Researcher: The binder covers a stretch of exposed strands and adjoining loops on a META domain-containing protein from Pseudomonadota, a surface that is part hydrophobic and part charged.

The target sequence, possibly one domain of the protein, is: MRALAGALFALSLAACATSAPPPGNVHLAGTSWLRVDDLDANPHGATMSFTAEGASGETGCNRWFSAVTQNGEALRFGNIGTTRRACLTGMQADTERNLLQALRATRYAHYDQDALVLLDEQQTVIARFNAQ

The starting design, a 70-residue minibinder, is: SDGVSVSEDADGNIVIHTPDEDIVINQGELNPELSDADLRMGRRFLRDEMGLDEDVYEAFERFYRRRLAQ

Computed backbone of the complex, before any changes:
Amino acid sequence: MRALAGALFALSLAACATSAPPPGNVHLAGTSWLRVDDLDANPHGATMSFTAEGASGETGCNRWFSAVTQNGEALRFGNIGTTRRACLTGMQADTERNLLQALRATRYAHYDQDALVLLDEQQTVIARFNAQ
Amino acid sequence: SDGVSVSEDADGNIVIHTPDEDIVINQGELNPELSDADLRMGRRFLRDEMGLDEDVYEAFERFYRRRLAQ
Repeated sequence: MRALAGALFALSLAACATSAPPPGNVHLAGTSWLRVDDLDANPHGATMSFTAEGASGETGCNRWFSAVTQNGEALRFGNIGTTRRACLTGMQADTERNLLQALRATRYAHYDQDALVLLDEQQTVIARFNAQ
Repeated sequence: SDGVSVSEDADGNIVIHTPDEDIVINQGELNPELSDADLRMGRRFLRDEMGLDEDVYEAFERFYRRRLAQ
């Protein structure tokens, strides 16, 4: 009398979905960047390279360096040093001033596809760089 | 360190004068939490990229710490 037990194990397809990394997971050490949101003003543009210790590059006129601290998307440049060559053109001087101003204002960074984007305290985009 | 000196300019920046070029280190708003990183990066740049003697870094550090204390 009475045998009813087709126990179909429901195969739960646990999709091993590798989730995309959280937004703002930025890996900077060993990377090199060219600023692209101002290239029309200076075709040689400002550059930025990261190491484990900090950042350095060209302002469009001089060399620059700074310490860097990072915690997730939070990014901050420390005290900025530059060489003091006279800039050959007013556009080079403008490129330098604009880069240094952006570095001082930076509070966040994240990738937008392959671009590195710097943001101020209000999370307004203040600079955009492409990988070199 | 012949021909090398360290001073503060009218805007409060540290200026390192060398025979080849000056190096300006802006001492605007300092963050005490970044002070060790700033000094470490400054020492590395002055020594490793500019080839300057340790007494130049020590002078830079004195100016930096003075501003930090204000």

How do they fit together?

Modeller: All structures and outcomes here come from computed comparisons, with nothing measured. The binder's third strand pairs with the target's, through backbone hydrogen bonds from Asp22, Val24 and Asn26 to target Arg84, Thr82 and Ile80. Its first helix lies across target Phe65. Each round is compared with the incumbent, the best design so far.

Researcher: What does M41L+Y64L do? Binder Met41, in the first helix, packs against target Gly54, Phe65, Ser66 and Ala67, while Tyr64, in the second, grazes target Asn79.

Modeller: Predicted affinity is far lower. Leu41 touches only target Glu53 and Ala67, and Leu64 makes no lasting contact. Branched leucine may lack methionine's reach, but either mutation could be responsible.

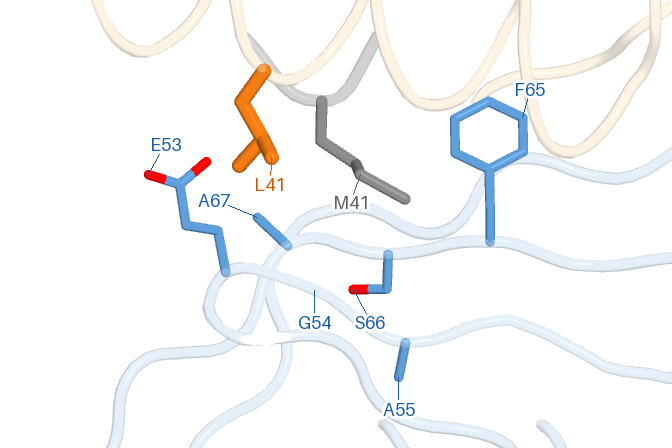
M41L beside target Glu53, Gly54, Ala55, Phe65, Ser66 and Ala67, with the old side chain gray, the new one orange and target residues blue. Each close-up shows one of several predicted models, with close polar atoms joined by dashes; the discussion ignores those that don't recur across predictions.

Researcher: And Q27N+Y64H? The binder's loop residue Gln27, like Tyr64, only brushes target Asn79.

Modeller: The modelled interaction hardly changes. Asn27 makes a backbone hydrogen bond to target Arg104, and His64 has no steady partner on the target. Histidine may preserve something of tyrosine's flat ring.

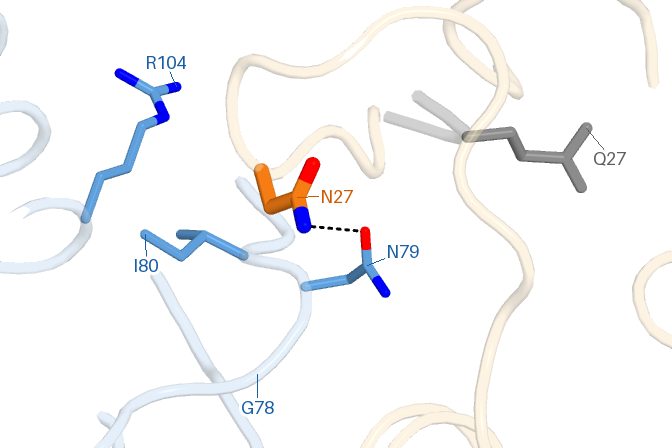
Q27N with target Gly78, Asn79, Ile80 and Arg104, the old binder superimposed on the new pose.

Researcher: Next is I23K+D38M. Ile23, on the binder's pairing strand, lightly touches target Phe65, Thr82 and Thr83. Asp38, in the first helix, rests on target Asn79.

Modeller: The modelled interaction gets much weaker. Lys23 packs against target Thr83 and Met38 spreads over Phe65, Ser66, Ala67 and Asn79, but binder Met41 loses Ala67. The methionines may compete for space, or lysine's charge may suit this hydrophobic neighbourhood poorly.

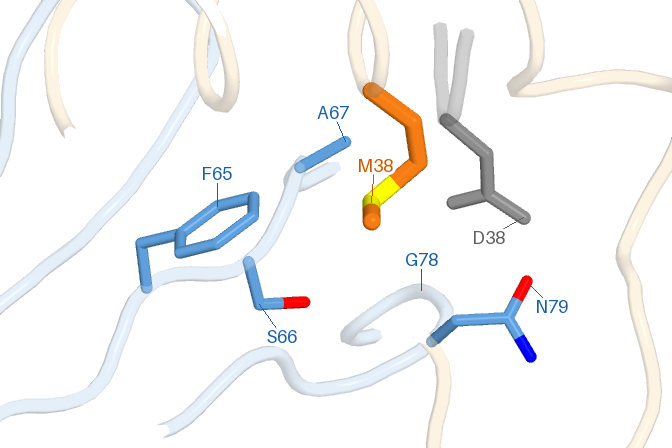
D38M with target Phe65, Ser66, Ala67, Gly78 and Asn79.

Researcher: What about L30Y? Leu30, in a binder loop, just reaches target Asn79.

Modeller: Predicted affinity is lower. Tyr30 finds no steady target contact, though binder Met50 now touches target Thr83. Perhaps the larger ring fits the loop poorly; the contacts say little.

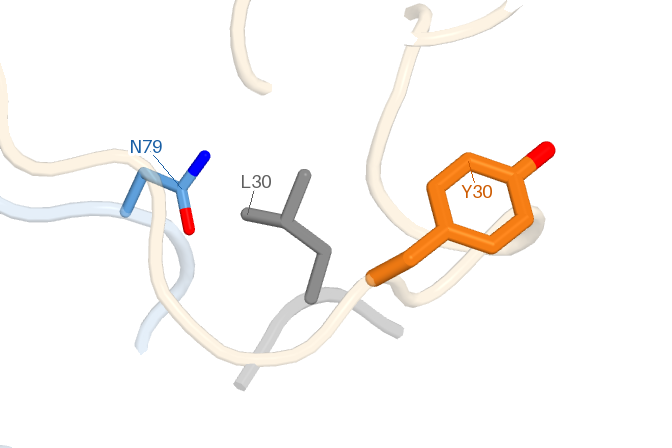
L30Y with target Asn79.

Researcher: How does I25E+L34M fare? Binder Ile25, on the pairing strand, sits against target Phe65 and Gly81, and Leu34, in the first helix, against Thr69.

Modeller: Predicted affinity stays about level. Glu25 keeps target Phe65 and hydrogen-bonds to Asn79, while Met34 extends across Ala67, Val68, Thr69, Phe77 and Gly78. Broader packing might offset the cost of a charge near Phe65, or both mutations might be neutral.

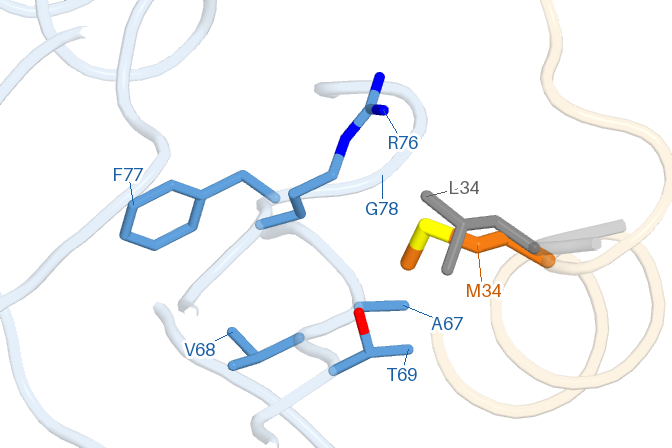
L34M with target Ala67, Val68, Thr69, Arg76, Phe77 and Gly78.

Researcher: And L34Y alone, replacing that same leucine on target Thr69?

Modeller: The modelled interaction is essentially unchanged. Tyr34 also packs on Thr69, so the ring seems to be accommodated without adding anything.

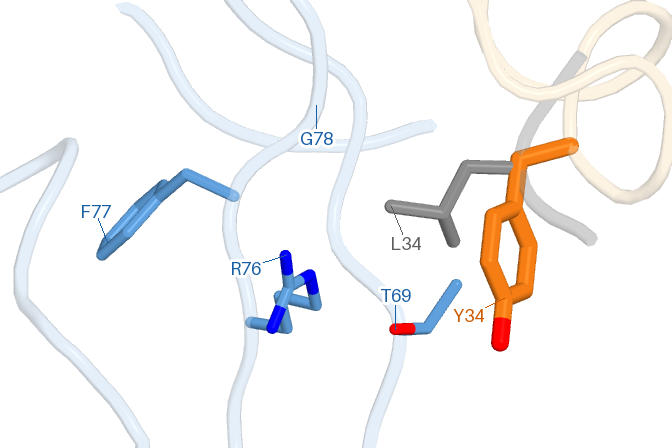
L34Y with target Thr69, Arg76, Phe77 and Gly78.

Researcher: Then V24W. Binder Val24 pairs its backbone with target Thr82 and leans on Arg84.

Modeller: There is no real shift in predicted affinity. Trp24 keeps the same contacts. Strand pairing relies on the backbone, which probably leaves this side chain free to vary.

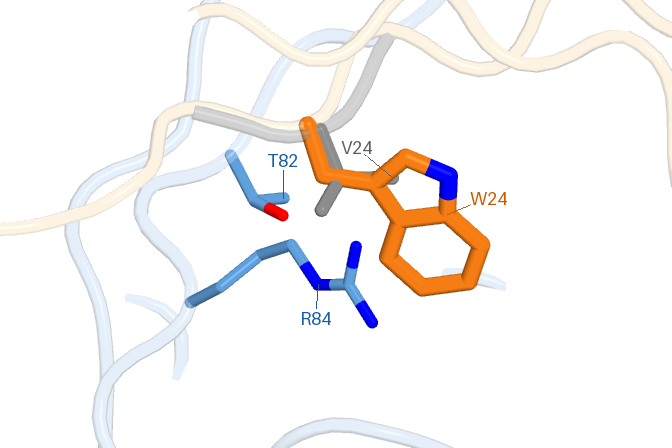
V24W with target Thr82 and Arg84.

Researcher: What of E21D+L34I? Binder Glu21, in the loop before the pairing strand, packs against target Thr83, and Leu34 against Thr69.

Modeller: The modelled interaction holds about steady. Asp21 only skims target Arg85, and Ile34 skims Gly78. Both original contacts fade, suggesting that neither bears much load.

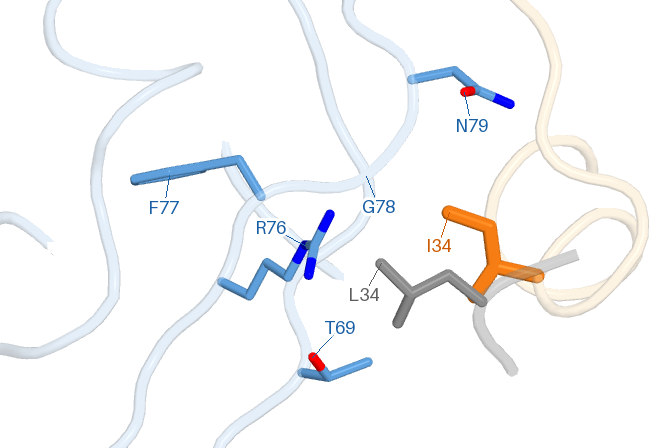
L34I with target Thr69, Arg76, Phe77, Gly78 and Asn79.

Researcher: Now E21K+F45I. Glu21 touches target Thr83, and Phe45, in the binder's first helix, lies against target Phe65.

Modeller: Predicted affinity is much lower. The binder has no reliable placement, so new contacts cannot be read. Losing the ring-to-ring packing could matter, as could a positive charge near target Arg84 and Arg85.

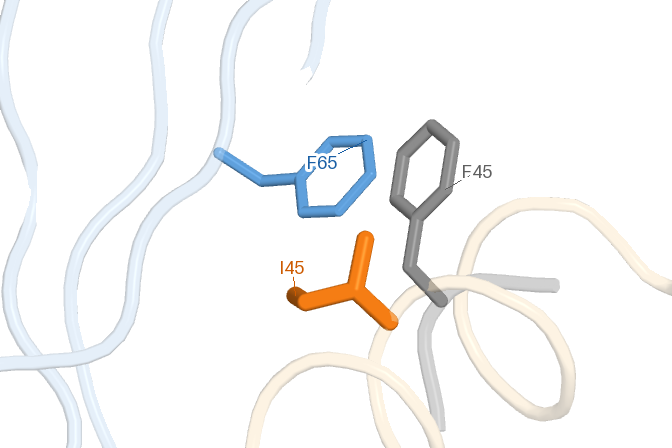
F45I with target Phe65.

Researcher: And V15L+F45L? Val15, on the binder's second strand, has no regular target contact, while Phe45 meets target Phe65.

Modeller: This pair greatly weakens the modelled interaction. Leu15 grazes target Arg84 and Leu45 still reaches Phe65, but binder Met41 loses Phe65 and Ser66. The phenylalanine may help seat its neighbour, although Leu15 could also disturb the fold.

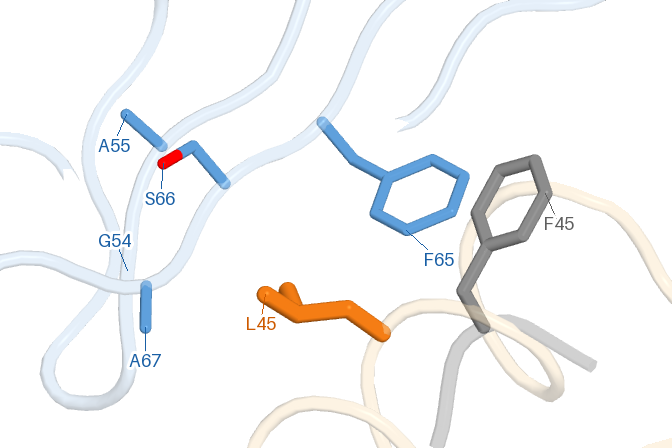
F45L with target Gly54, Ala55, Phe65, Ser66 and Ala67.

Researcher: What happens with I23T+F45I? Binder Ile23 brushes target Phe65, Thr82 and Thr83, and Phe45 packs against that same Phe65.

Modeller: Predicted affinity ends up far lower, and the pose is too uncertain to interpret. Every replacement of Phe45 so far accompanies a large loss. That suggests its ring matters, though it never changes alone.

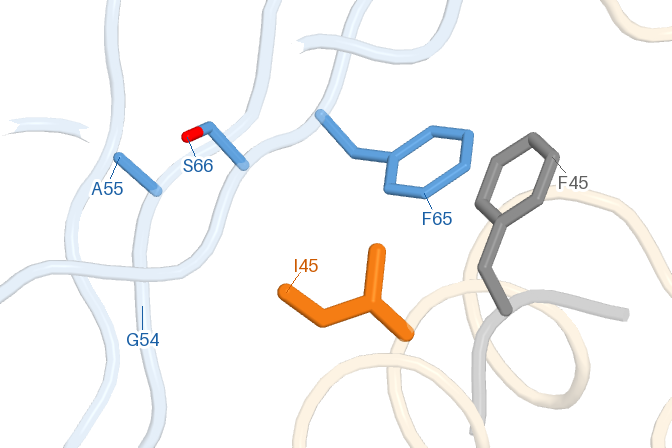
F45I with target Gly54, Ala55, Phe65 and Ser66.

Researcher: How about R44E? Arg44, in the binder's first helix, lies against target Glu53.

Modeller: The modelled interaction gets stronger, and this design becomes the incumbent. Glu44 hydrogen-bonds to target Thr51 and still packs against Glu53, while binder Arg40 forms a salt bridge with Glu53. Those new bonds plausibly outweigh the repulsion between the neighbouring glutamates.

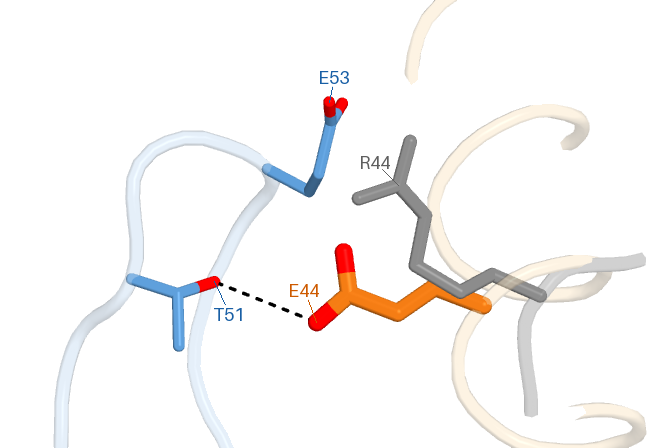
R44E with target Thr51 and Glu53.

Researcher: On that background, what does G28E+N31D do? Neither Gly28 nor Asn31, both in a binder loop, makes steady contact with the target.

Modeller: Predicted affinity is higher, so both mutations are carried forward. Asp31 forms a salt bridge with target Arg76, and binder Asn26 gains a backbone hydrogen bond to Asn79. Glu28 stays clear of the target. The charge pairing is the likeliest cause, but an effect of Glu28 on loop shape cannot be excluded.

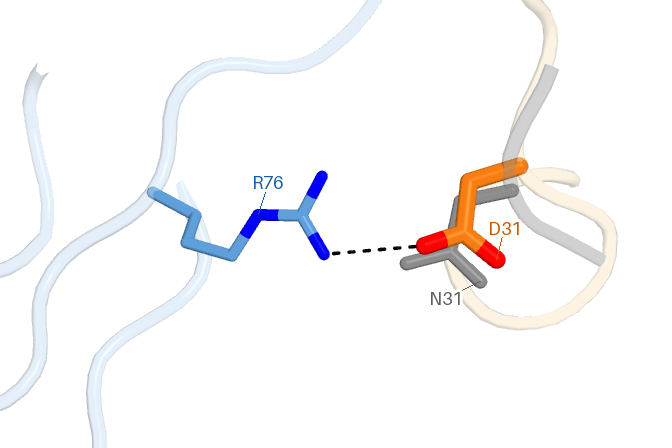
N31D with target Arg76.

Researcher: And Y64I by itself? Binder Tyr64 has only that light touch on target Asn79.

Modeller: The modelled interaction becomes far weaker. Ile64 has no lasting target contact, and elsewhere binder Ile25 loses target Gly81, Asn26 loses its bond to Asn79, and Leu34 leaves Thr69. The ring probably braces the binder's contact surface, which would fit the earlier loss with leucine and the tolerance of histidine.

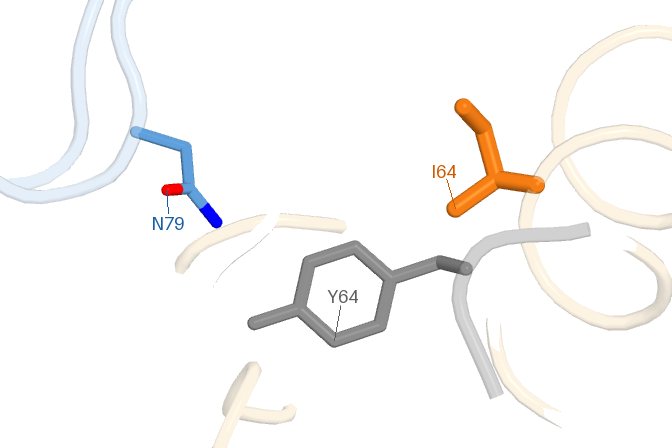
Y64I with target Asn79.

Researcher: What about I23Y+Y64S? Binder Ile23 grazes target Phe65, Thr82 and Thr83, and Tyr64 grazes Asn79.

Modeller: Here predicted affinity is much lower. Tyr23 packs against target Thr83, Ser64 has no steady partner, and the same contacts vanish as with Y64I. Removing the ring at 64 could explain this without any harm from Tyr23.

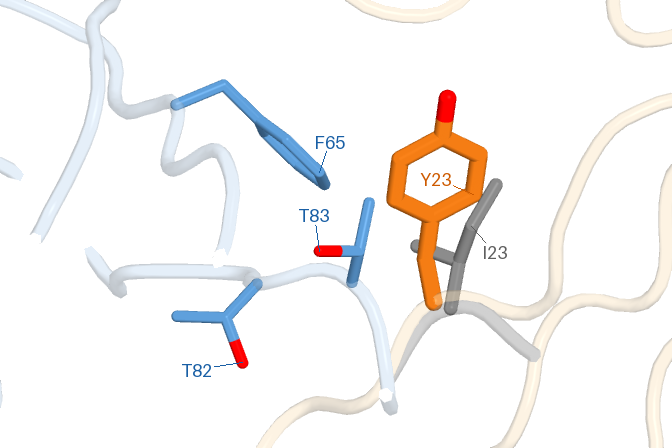
I23Y with target Phe65, Thr82 and Thr83.

Researcher: And I25V+L34M? Binder Ile25 packs against target Phe65 and Gly81, and Leu34 against Thr69.

Modeller: The modelled interaction strengthens, making this the incumbent. Val25 keeps target Gly81 but gives up Phe65, while Met34 lies across Thr69, Arg76, Phe77 and Gly78. Methionine's flexible reach may help. However, it brings no net gain alongside Glu25 on the earlier background, so the credit belongs to the pair.

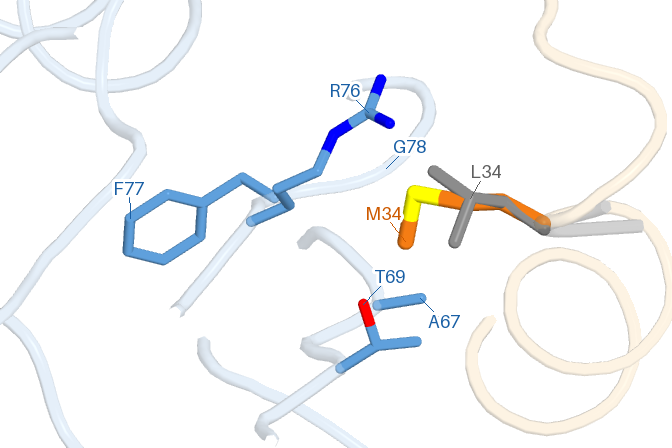
L34M with target Ala67, Thr69, Arg76, Phe77 and Gly78.

Researcher: Which design is best overall?

Modeller: The one carrying I25V+G28E+N31D+L34M+R44E. Its predicted affinity is far higher than the starting design's, and its interface is modelled with confidence.

Its sequence is: SDGVSVSEDADGNIVIHTPDEDIVVNQEELDPEMSDADLRMGREFLRDEMGLDEDVYEAFERFYRRRLAQ

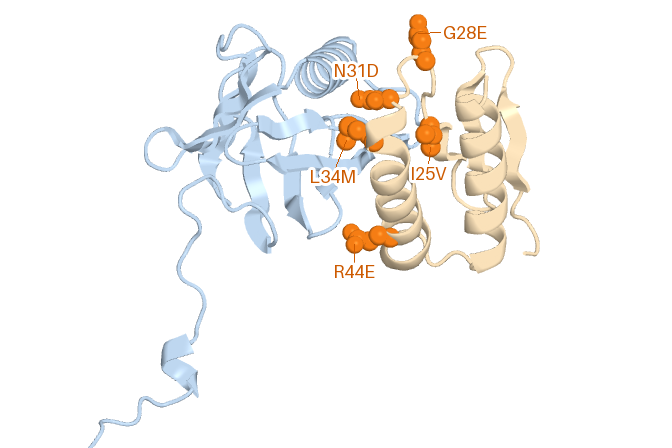
The whole final complex, with the target pale blue, the binder pale orange and side chains that differ from the start as orange spheres.

Researcher: So what does this target want from a binder?

Modeller: The predictions favor a strand whose backbone, at binder positions 22, 24 and 26, pairs with target Arg84, Thr82 and Ile80. Beside it they favor hydrophobic cover around target Phe65, from Ile23, flexible Met41 and aromatic Phe45, although those positions are only ever changed together with others. Small, hydrophobic Val25 on target Gly81 works in combination with Met34 reaching toward Phe77.

Around that centre, they favor matched polar partners: binder Asp31 for target Arg76, Glu44 for Thr51, Arg40 for Glu53, and the original Glu49 for Arg63. Positions 24 and 34 tolerate larger rings without a predicted gain.

The clearest thing to avoid is losing the ring at binder position 64, even though it hardly meets the target. Tyrosine at 30 also lowers predicted affinity, and shortening Met41, replacing Ile23 or making position 45 aliphatic all look risky.